Interviewer: The target is guanine deaminase, with this sequence: MARLLLSSVPMTQDEFMHEAIKLAEDGMHGGRGGPFGCVVVRAGEIVGRGQNRVTSTNDPTAHAEVTAIRDACTNLNTFQLTDCELYTSCEPCPMCLAAVYWARIPTVYYGNTRADAAAIGFDDDFIYQQVPLPPEKRTVRMTPLQREKALTTFQAWAAKADKVRY

The starting minibinder is: DDDDPFDWLFNEDDTVEQLERMLRRSLKTLRILFKWLRKFLRLLKEGDLDKEERKEVIERMEYIIELIEHTARLIRRLARRIRKKKREQ

Co-folded model of the target and the binder:
């Protein structure tokens, strides 16, 4: 009785997290990538889904969160998700957290912590330590090149009357 | 205006047009949320729910109410920013 009645109403926050976890399980068991899943929700409805596809698509950026954000933006025909929530099976790494900020998603719910992910071989602590360093102190060698020529593109953007800001 | 947790969601460079698009989407979100709230109220009023079923419906309804509150705050911030930018034109 309760299950039949509830099939006609929106899901709960726990159910959104369960869907993210199911995406993680399906992706891992299906050989598509690591054990990570994510959903984007608007008004109590899932509008985007993602699972890790790094190894199956040879895309090191194909994390569950990035994939779910891209899916939601396609489905909603927008590049801003200000009225959405994100439910992810594991606390976002620096790349995915930055993706959340670029998408302007105000709220994230996560299951596993970064420590839980580190315990199974997905340790992002090094990356978190690198991001705030000045460019010359990062382990990635960063060298400026052709700044003056590259700047002309930014000057053209500043003068562009029909630009779309984001 | 002083400590708004939504301040980071909006850029000073956001145009009136972009803010109005965000506002229209937020109003649509609010409409969907009220549609769900009315559905839950109908279940509580007309449904033949046992004690556990009633408790579960109320819990789901409470989540929708939280989303309505968050969406209303977002709408208020958008309206304020649009008004401010229009005064500056």
């Amino acid at each position: 009785m309760a299950r039949l009645l509830l099939s006609s109403v929106p899901m709960t926050q726990d159910e959104f997290m369960h869907e993210a976890i199911k995406l993680a399980e399906d992706g891992m068991h299906g050989g598509r990538g690591g054990p990570f899943g994510c959903v984007v929700v608007r008004a109590g409805e899932i509008v985007g889904r993602g699972q890790n596809r790094v190894t199956s698509t040879n895309d090191p950026t194909a994390h569950a969160e990035v994939t779910a954000i891209r899916d939601a933006c396609t489905n909603l025909n927008t590049f801003q998700l200000t009225d959405c929530e994100l439910y992810t099976s594991c606390e976002p790494c620096p790349m995915c957290l930055a993706a959340v900020y670029w998408a302007r998603i105000p709220t994230v719910y996560y299951g596993n912590t970064r420590a839980d992910a580190a315990a199974i071989g997905f340790d992002d602590d090094f990356i978190y330590q690198q991001v705030p360093l000045p460019p010359e102190k990062r382990t990635v060698r960063m060298t400026p090149l052709q700044r003056e020529k590259a700047l002309t593109t930014f000057q053209a953007w500043a003068a562009k009357a029909d630009k779309v800001r984001y | 205006d002083d400590d708004d947790p939504f301040d980071w969601l909006f850029n000073e460079d956001d145009t009136v047009e972009q803010l109005e698009r965000m506002l229209r989407r937020s109003l649509k979100t609010l409409r969907i949320l009220f549609k769900w709230l009315r559905k839950f109220l109908r279940l509580l009023k007309e449904g033949d729910l046992d004690k556990e079923e009633r408790k579960e419906v109320i819990e789901r309804m409470e989540y929708i109410i939280e989303l309505i509150e968050h969406t209303a705050r977002l709408i208020r911030r958008l309206a304020r920013r649009i008004r401010k930018k229009k005064r500056e034109q």

Designer: All structures and effects on binding here are a model's predictions, not measurements.

Interviewer: Take binder mutations Asp13 to Gln and Phe40 to Trp. Asp13 forms a salt bridge with target Arg165, and Phe40 rests against target Val9 and Pro10.

Designer: The pair is predicted to be harmful. Gln13 only grazes Arg165, and Trp40 loses Pro10, perhaps because its larger ring fits poorly.

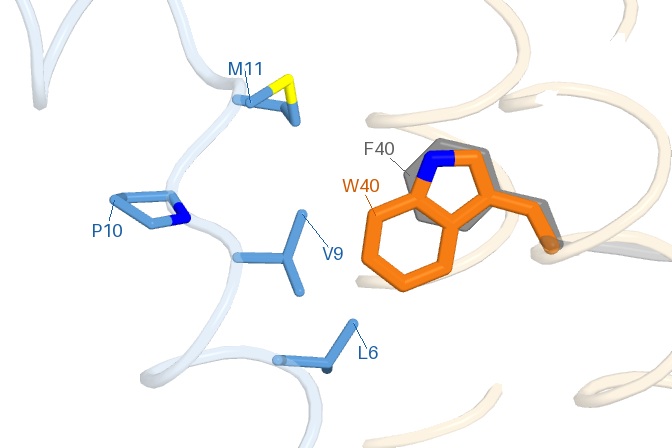
Phe40 to Trp near target Val9 and Pro10, with the old side chain gray, the new one orange and target residues blue. The close-ups each come from a single predicted structure, whose polar contacts are dashed; the discussion ignores those that don't recur across predictions.

Interviewer: What about Asn11 to His with Thr29 to His? Asn11 brushes target Arg104, while Thr29 touches target Ala43 and hydrogen-bonds to Asp83.

Designer: That variant scores far below the start, with no reliable placement on the target. Position 29 may lack room for a ring.

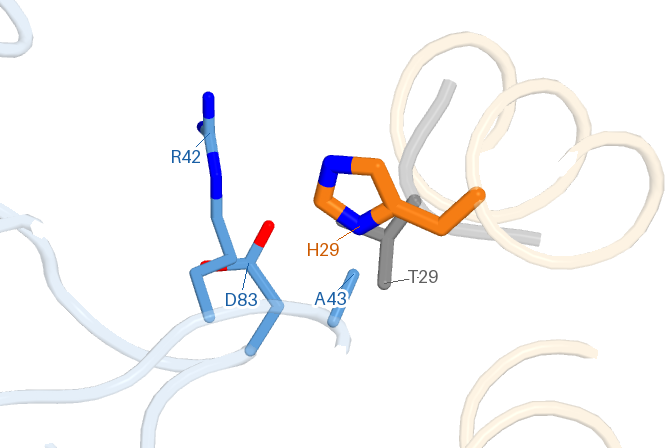
Thr29 to His near target Arg42, Ala43 and Asp83.

Interviewer: And Phe6 to Asp, Arg21 to Leu and Glu53 to Asn? Only Glu53 has a steady contact, with target Ala2.

Designer: They are predicted to be neutral and aren't kept. Asp6 skims target Pro106, Asn53 skims Ala2 and Leu21 makes no lasting contact, suggesting peripheral positions.

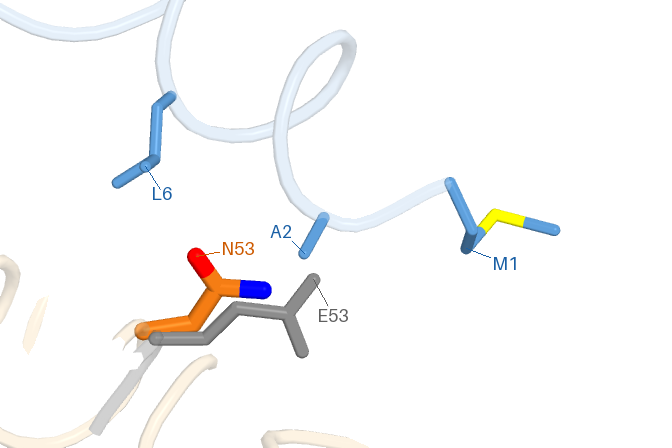
Glu53 to Asn near target Met1, Ala2 and Leu6.

Interviewer: Consider Tyr63 to Met and Leu67 to Phe. Tyr63 lies against target Gln13 and Phe16 and hydrogen-bonds to Glu85 and Tyr87, while Leu67 grazes Gly44 and Glu85.

Designer: The predicted effect is deleterious. Met63 shifts to target Pro10 and Thr12, and Phe67 settles against Gly44 and Glu85, which probably cannot replace the tyrosine's hydrogen bonds.

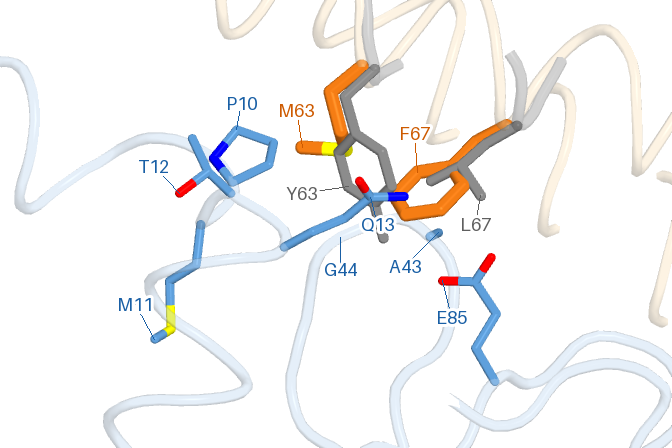
Tyr63 to Met and Leu67 to Phe near target Pro10, Thr12, Gly44 and Glu85.

Interviewer: How about Leu9 to Val, Thr29 to Lys and Lys39 to Glu? Leu9 contacts target Arg104 and Pro106, Thr29 bonds to Asp83, and Lys39 touches Val9 and bonds to Ser8's backbone.

Designer: This is predicted to be very harmful, leaving no credible binding arrangement. Lysine may crowd position 29, but three contacts change together, so blame is uncertain.

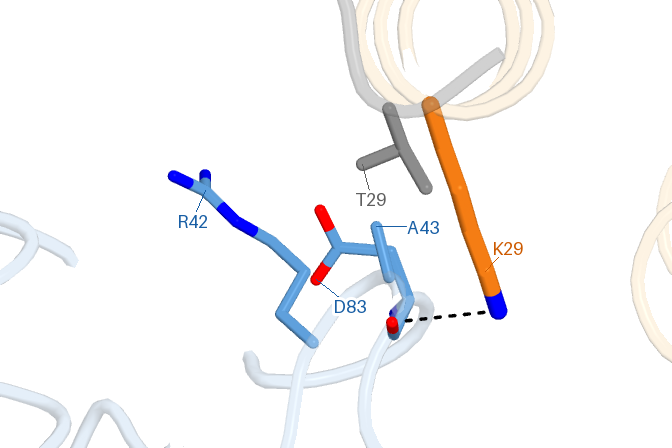
Thr29 to Lys near target Arg42, Ala43 and Asp83.

Interviewer: Now Arg25 to Lys and Glu53 to Ala. Arg25 hydrogen-bonds to target Thr78, and Glu53 touches Ala2.

Designer: It scores below the start. Ala53 loses its contact, and Lys25 only brushes the target loop around Thr78. Arginine's broader hydrogen-bonding tip may suit that loop better.

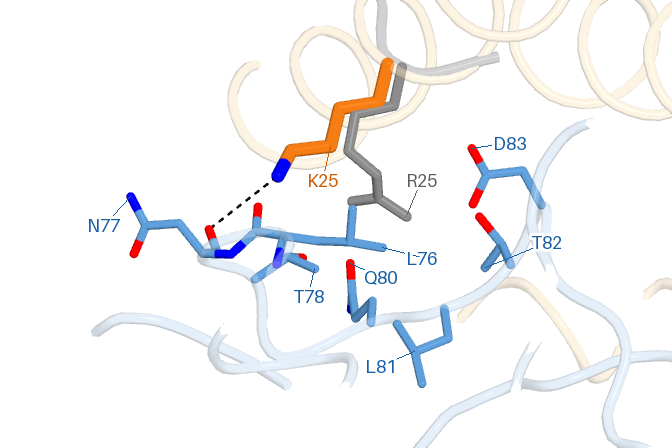
Arg25 to Lys near target Asn77, Thr78 and Asp83.

Interviewer: What of Asp13 to Ser and Val57 to Leu? Asp13 pairs with target Arg165, and Val57 grazes Leu6.

Designer: They are predicted to be beneficial, giving a new best design so far. Ser13 gives up the salt bridge, but Leu57 reaches target Leu5 and Val9. That added hydrophobic contact may outweigh the loss.

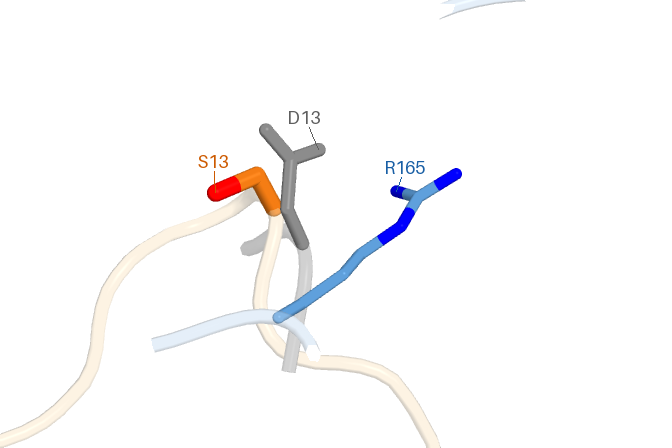
Asp13 to Ser near target Arg165.

Interviewer: From there, take Leu33 to Lys and Leu49 to Met. Leu33 sits against target Ala43, and Leu49 brushes Leu5.

Designer: That scores far below the best design so far, and the model cannot place the binder convincingly. Burying a charge against Ala43 is a plausible cause.

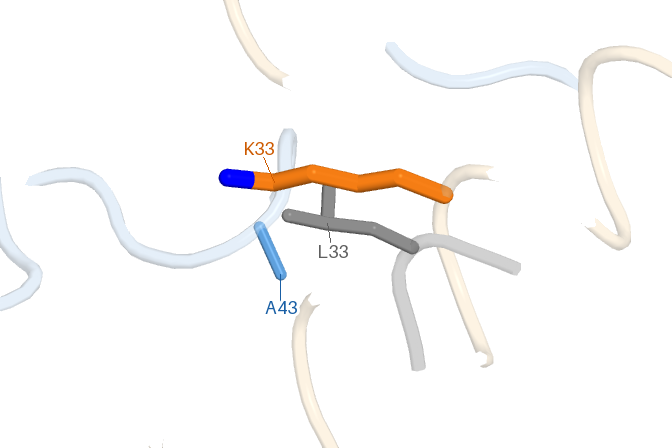
Leu33 to Lys near target Ala43.

Interviewer: And Leu9 to Phe with Ile64 to Lys? Leu9 contacts target Arg104 and Pro106, with a backbone hydrogen bond to Arg104, and Ile64 touches Pro10.

Designer: The prediction is strongly deleterious, with no dependable docked structure. Position 9 may need leucine's shape, or lysine may disrupt the nonpolar contact with Pro10.

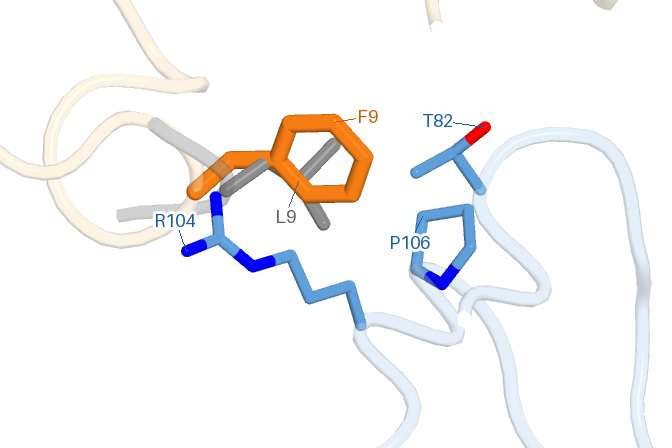
Leu9 to Phe near target Thr82, Arg104 and Pro106.

Interviewer: Suppose Glu53 to Ile and Arg60 to Pro. Glu53 now bonds to target Ala2's backbone. Arg60 touches target Leu6 and Thr12, bonds to Pro10's backbone and forms a salt bridge with Glu15.

Designer: The pair is predicted to be harmful. Ile53 still touches Ala2 and Pro60 keeps Thr12, but their polar bonds vanish. Proline may also distort the binder's third helix.

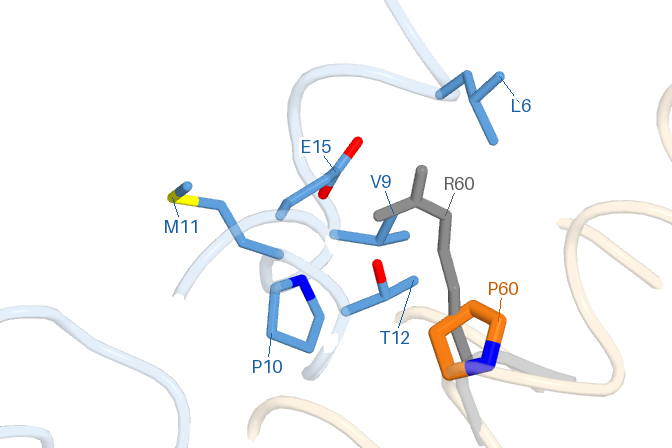
Arg60 to Pro near target Pro10, Thr12 and Glu15.

Interviewer: What about Asn11 to His with Tyr63 to Phe? Asn11 grazes target Arg104, and Tyr63's hydroxyl bonds to Glu85 and Tyr87.

Designer: This variant scores below the best design so far. His11 gains a hydrogen bond to Arg104, and Phe63 keeps target Gln13 and Phe16 but loses both hydrogen bonds, so the hydroxyl likely matters. Since His11 docks here, His29 looks the likelier cause of the earlier lost placement.

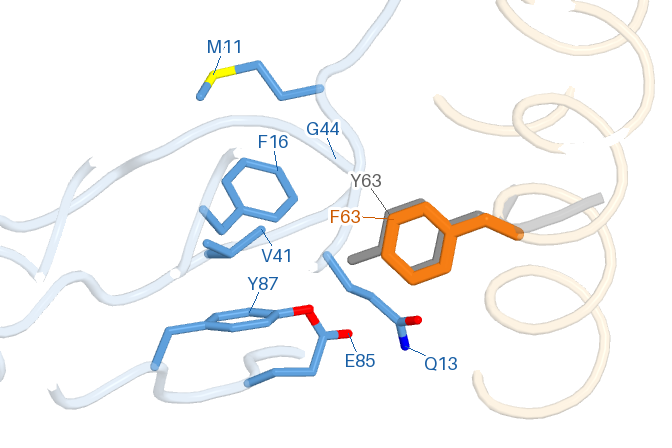
Tyr63 to Phe near target Gln13, Phe16, Glu85 and Tyr87.

Interviewer: Take Leu9 to Glu, Tyr63 to Ser and Leu67 to Asn. Leu9 contacts target Arg104 and Pro106, Tyr63 bonds to Glu85 and Tyr87, and Leu67 brushes Glu85.

Designer: Together they are predicted to be very harmful. Glu9 loses steady contact, Ser63 and Asn67 only skim the target, and binder Trp8 loses target Tyr101, Ile105 and Pro106. Two anchors apparently weaken at once.

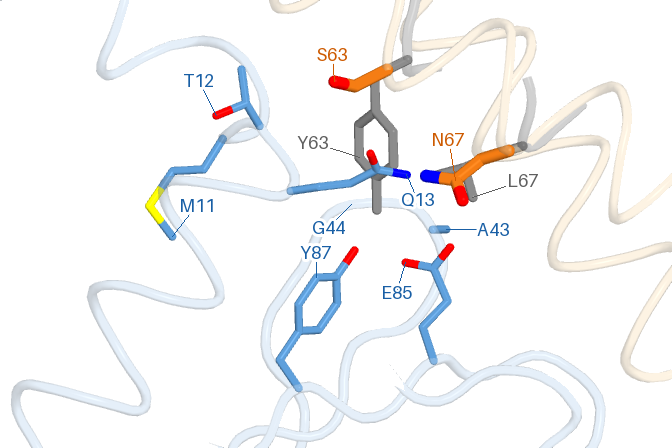
Tyr63 to Ser and Leu67 to Asn near target Gln13, Glu85 and Tyr87.

Interviewer: How about Asn11 to Pro and Thr29 to Ser? Asn11 grazes target Arg104, while Thr29 now touches Arg42, Ala43 and Asp83, hydrogen-bonding to Asp83.

Designer: This scores above the best design so far and replaces it. Pro11 leans against Arg104 and may stiffen the binder's loop. Ser29 keeps the hydrogen bond with less bulk, consistent with a tight site. Either could be responsible.

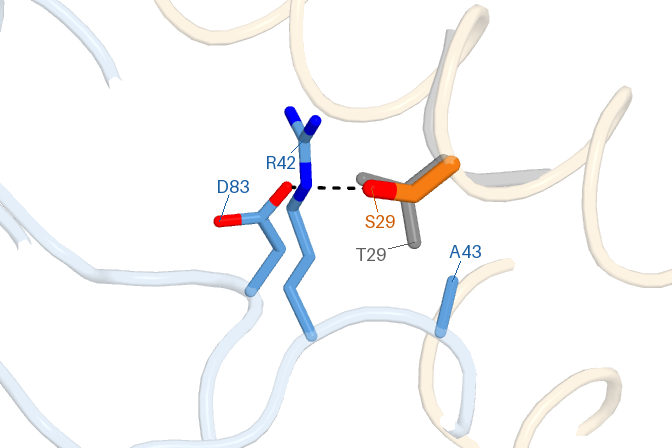
Thr29 to Ser near target Arg42, Ala43 and Asp83.

Interviewer: And Gln18 to Arg with Phe40 to Leu? Gln18 bonds to target Arg165's backbone, and Phe40 covers Val9 and Pro10.

Designer: They are predicted to be harmless but bring no gain, so they aren't kept. Arg18 preserves the bond and touches target Phe79, while Leu40 retains both contacts, suggesting a ring is unnecessary there.

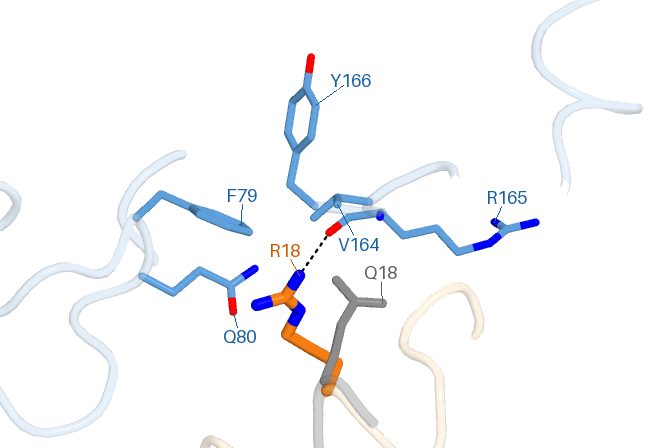
Gln18 to Arg near target Phe79 and Arg165.

Interviewer: Consider Ser13 to Gly, Phe34 to Tyr and Glu59 to Lys. Ser13 brushes target Arg165, and the others have no steady target contact.

Designer: The predicted effect is neutral, and the best design so far stands. Gly13 bonds to Arg165 through its own backbone, while Tyr34 and Lys59 stay off the interface, which probably explains their tolerance.

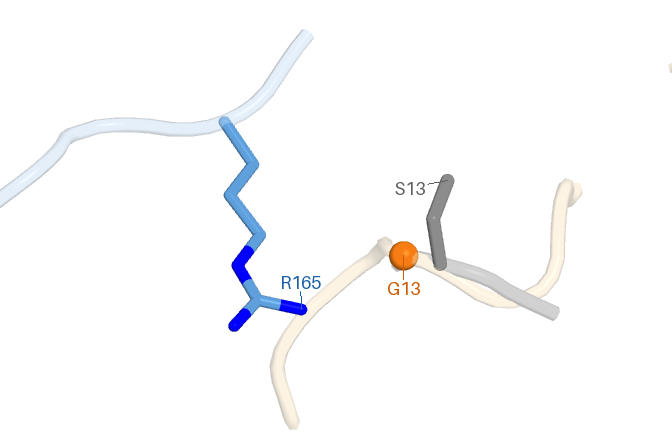
Ser13 to Gly near target Arg165.

Interviewer: What of Phe10 to Tyr and Tyr63 to Lys? Phe10 grazes target Thr82 and Arg104, and Tyr63 touches Gln13 and Phe16 and bonds to Glu85 and Tyr87.

Designer: It scores far below the best design so far. Tyr10 still skims Arg104. Lys63 forms a salt bridge with Glu85 but loses Phe16 and Tyr87, so charge seems a poor substitute for the ring and hydroxyl.

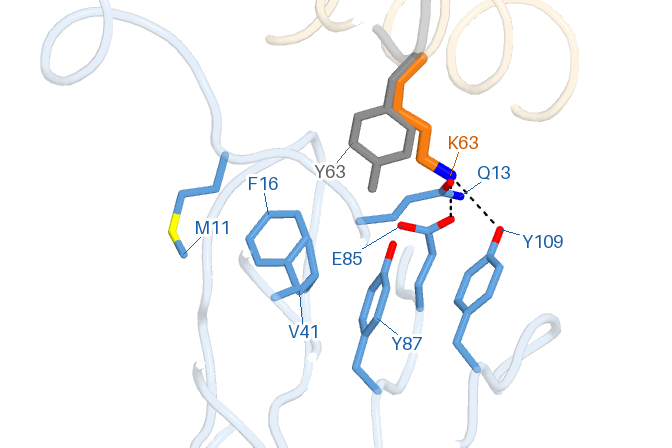
Tyr63 to Lys near target Gln13, Phe16, Glu85 and Tyr87.

Interviewer: And Asp4 to Ala, Pro5 to Arg and Phe40 to Ile? Only Phe40 steadily contacts the target, at Val9 and Pro10.

Designer: The combination is predicted to be helpful and is kept. Ile40 retains only Pro10, while Ala4 and Arg5 make no lasting contact. Binder Trp8 regains target Ile105, and binder Arg60 trades Leu6 for Val9. These contacts don't clearly explain the gain.

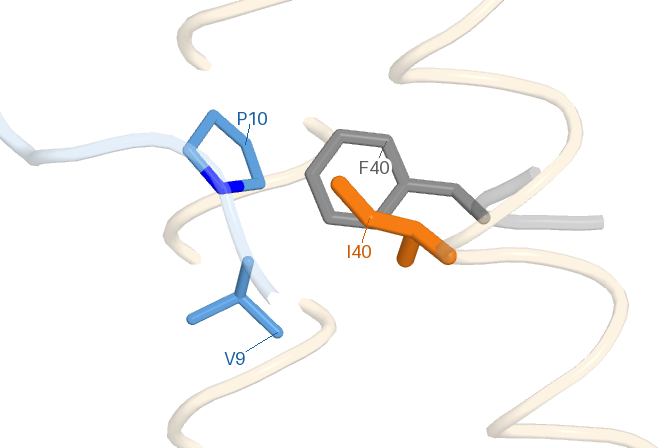
Phe40 to Ile near target Val9 and Pro10.

Interviewer: Which design is best overall?

Designer: That one, which scores far above the start and has a confidently predicted interface. It carries Asp4 to Ala, Pro5 to Arg, Asn11 to Pro, Asp13 to Ser, Thr29 to Ser, Phe40 to Ile and Val57 to Leu: DDDARFDWLFPESDTVEQLERMLRRSLKSLRILFKWLRKILRLLKEGDLDKEERKELIERMEYIIELIEHTARLIRRLARRIRKKKREQ

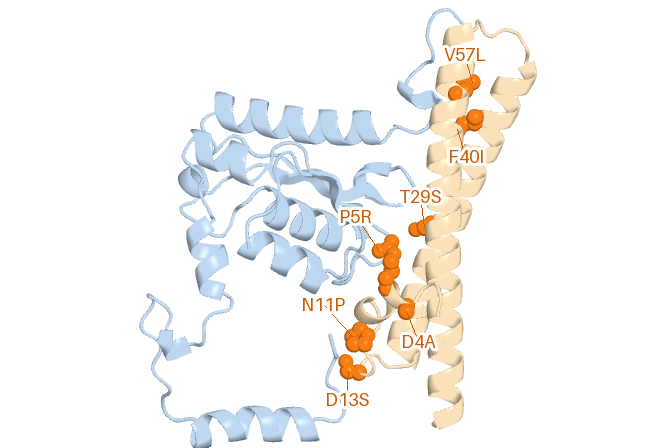
The final complex, with the target pale blue, the binder pale orange and side chains that differ from the start as orange spheres.

Interviewer: What does this target want from a binder?

Designer: Mutations always come in groups, so individual roles are inferred. The predictions favor hydrophobic contact in three places: binder Trp8 and Leu9 around target Arg104, binder Leu33 against target Ala43, and binder Trp36, Ile40 and Ile64 around target Pro10.

They also favor specific polar partners: binder Tyr63 for target Glu85 and Tyr87, binder Arg60 for target Glu15 and Pro10's backbone, binder Arg25 for the target's Thr78 loop, and a small hydroxyl side chain at binder position 29 for target Asp83.

They argue against replacing Leu9 or Tyr63, placing lysine at 33 or 64, adding bulk at 29 or 40, and putting proline at 60. The salt bridge from binder Asp13 appears dispensable.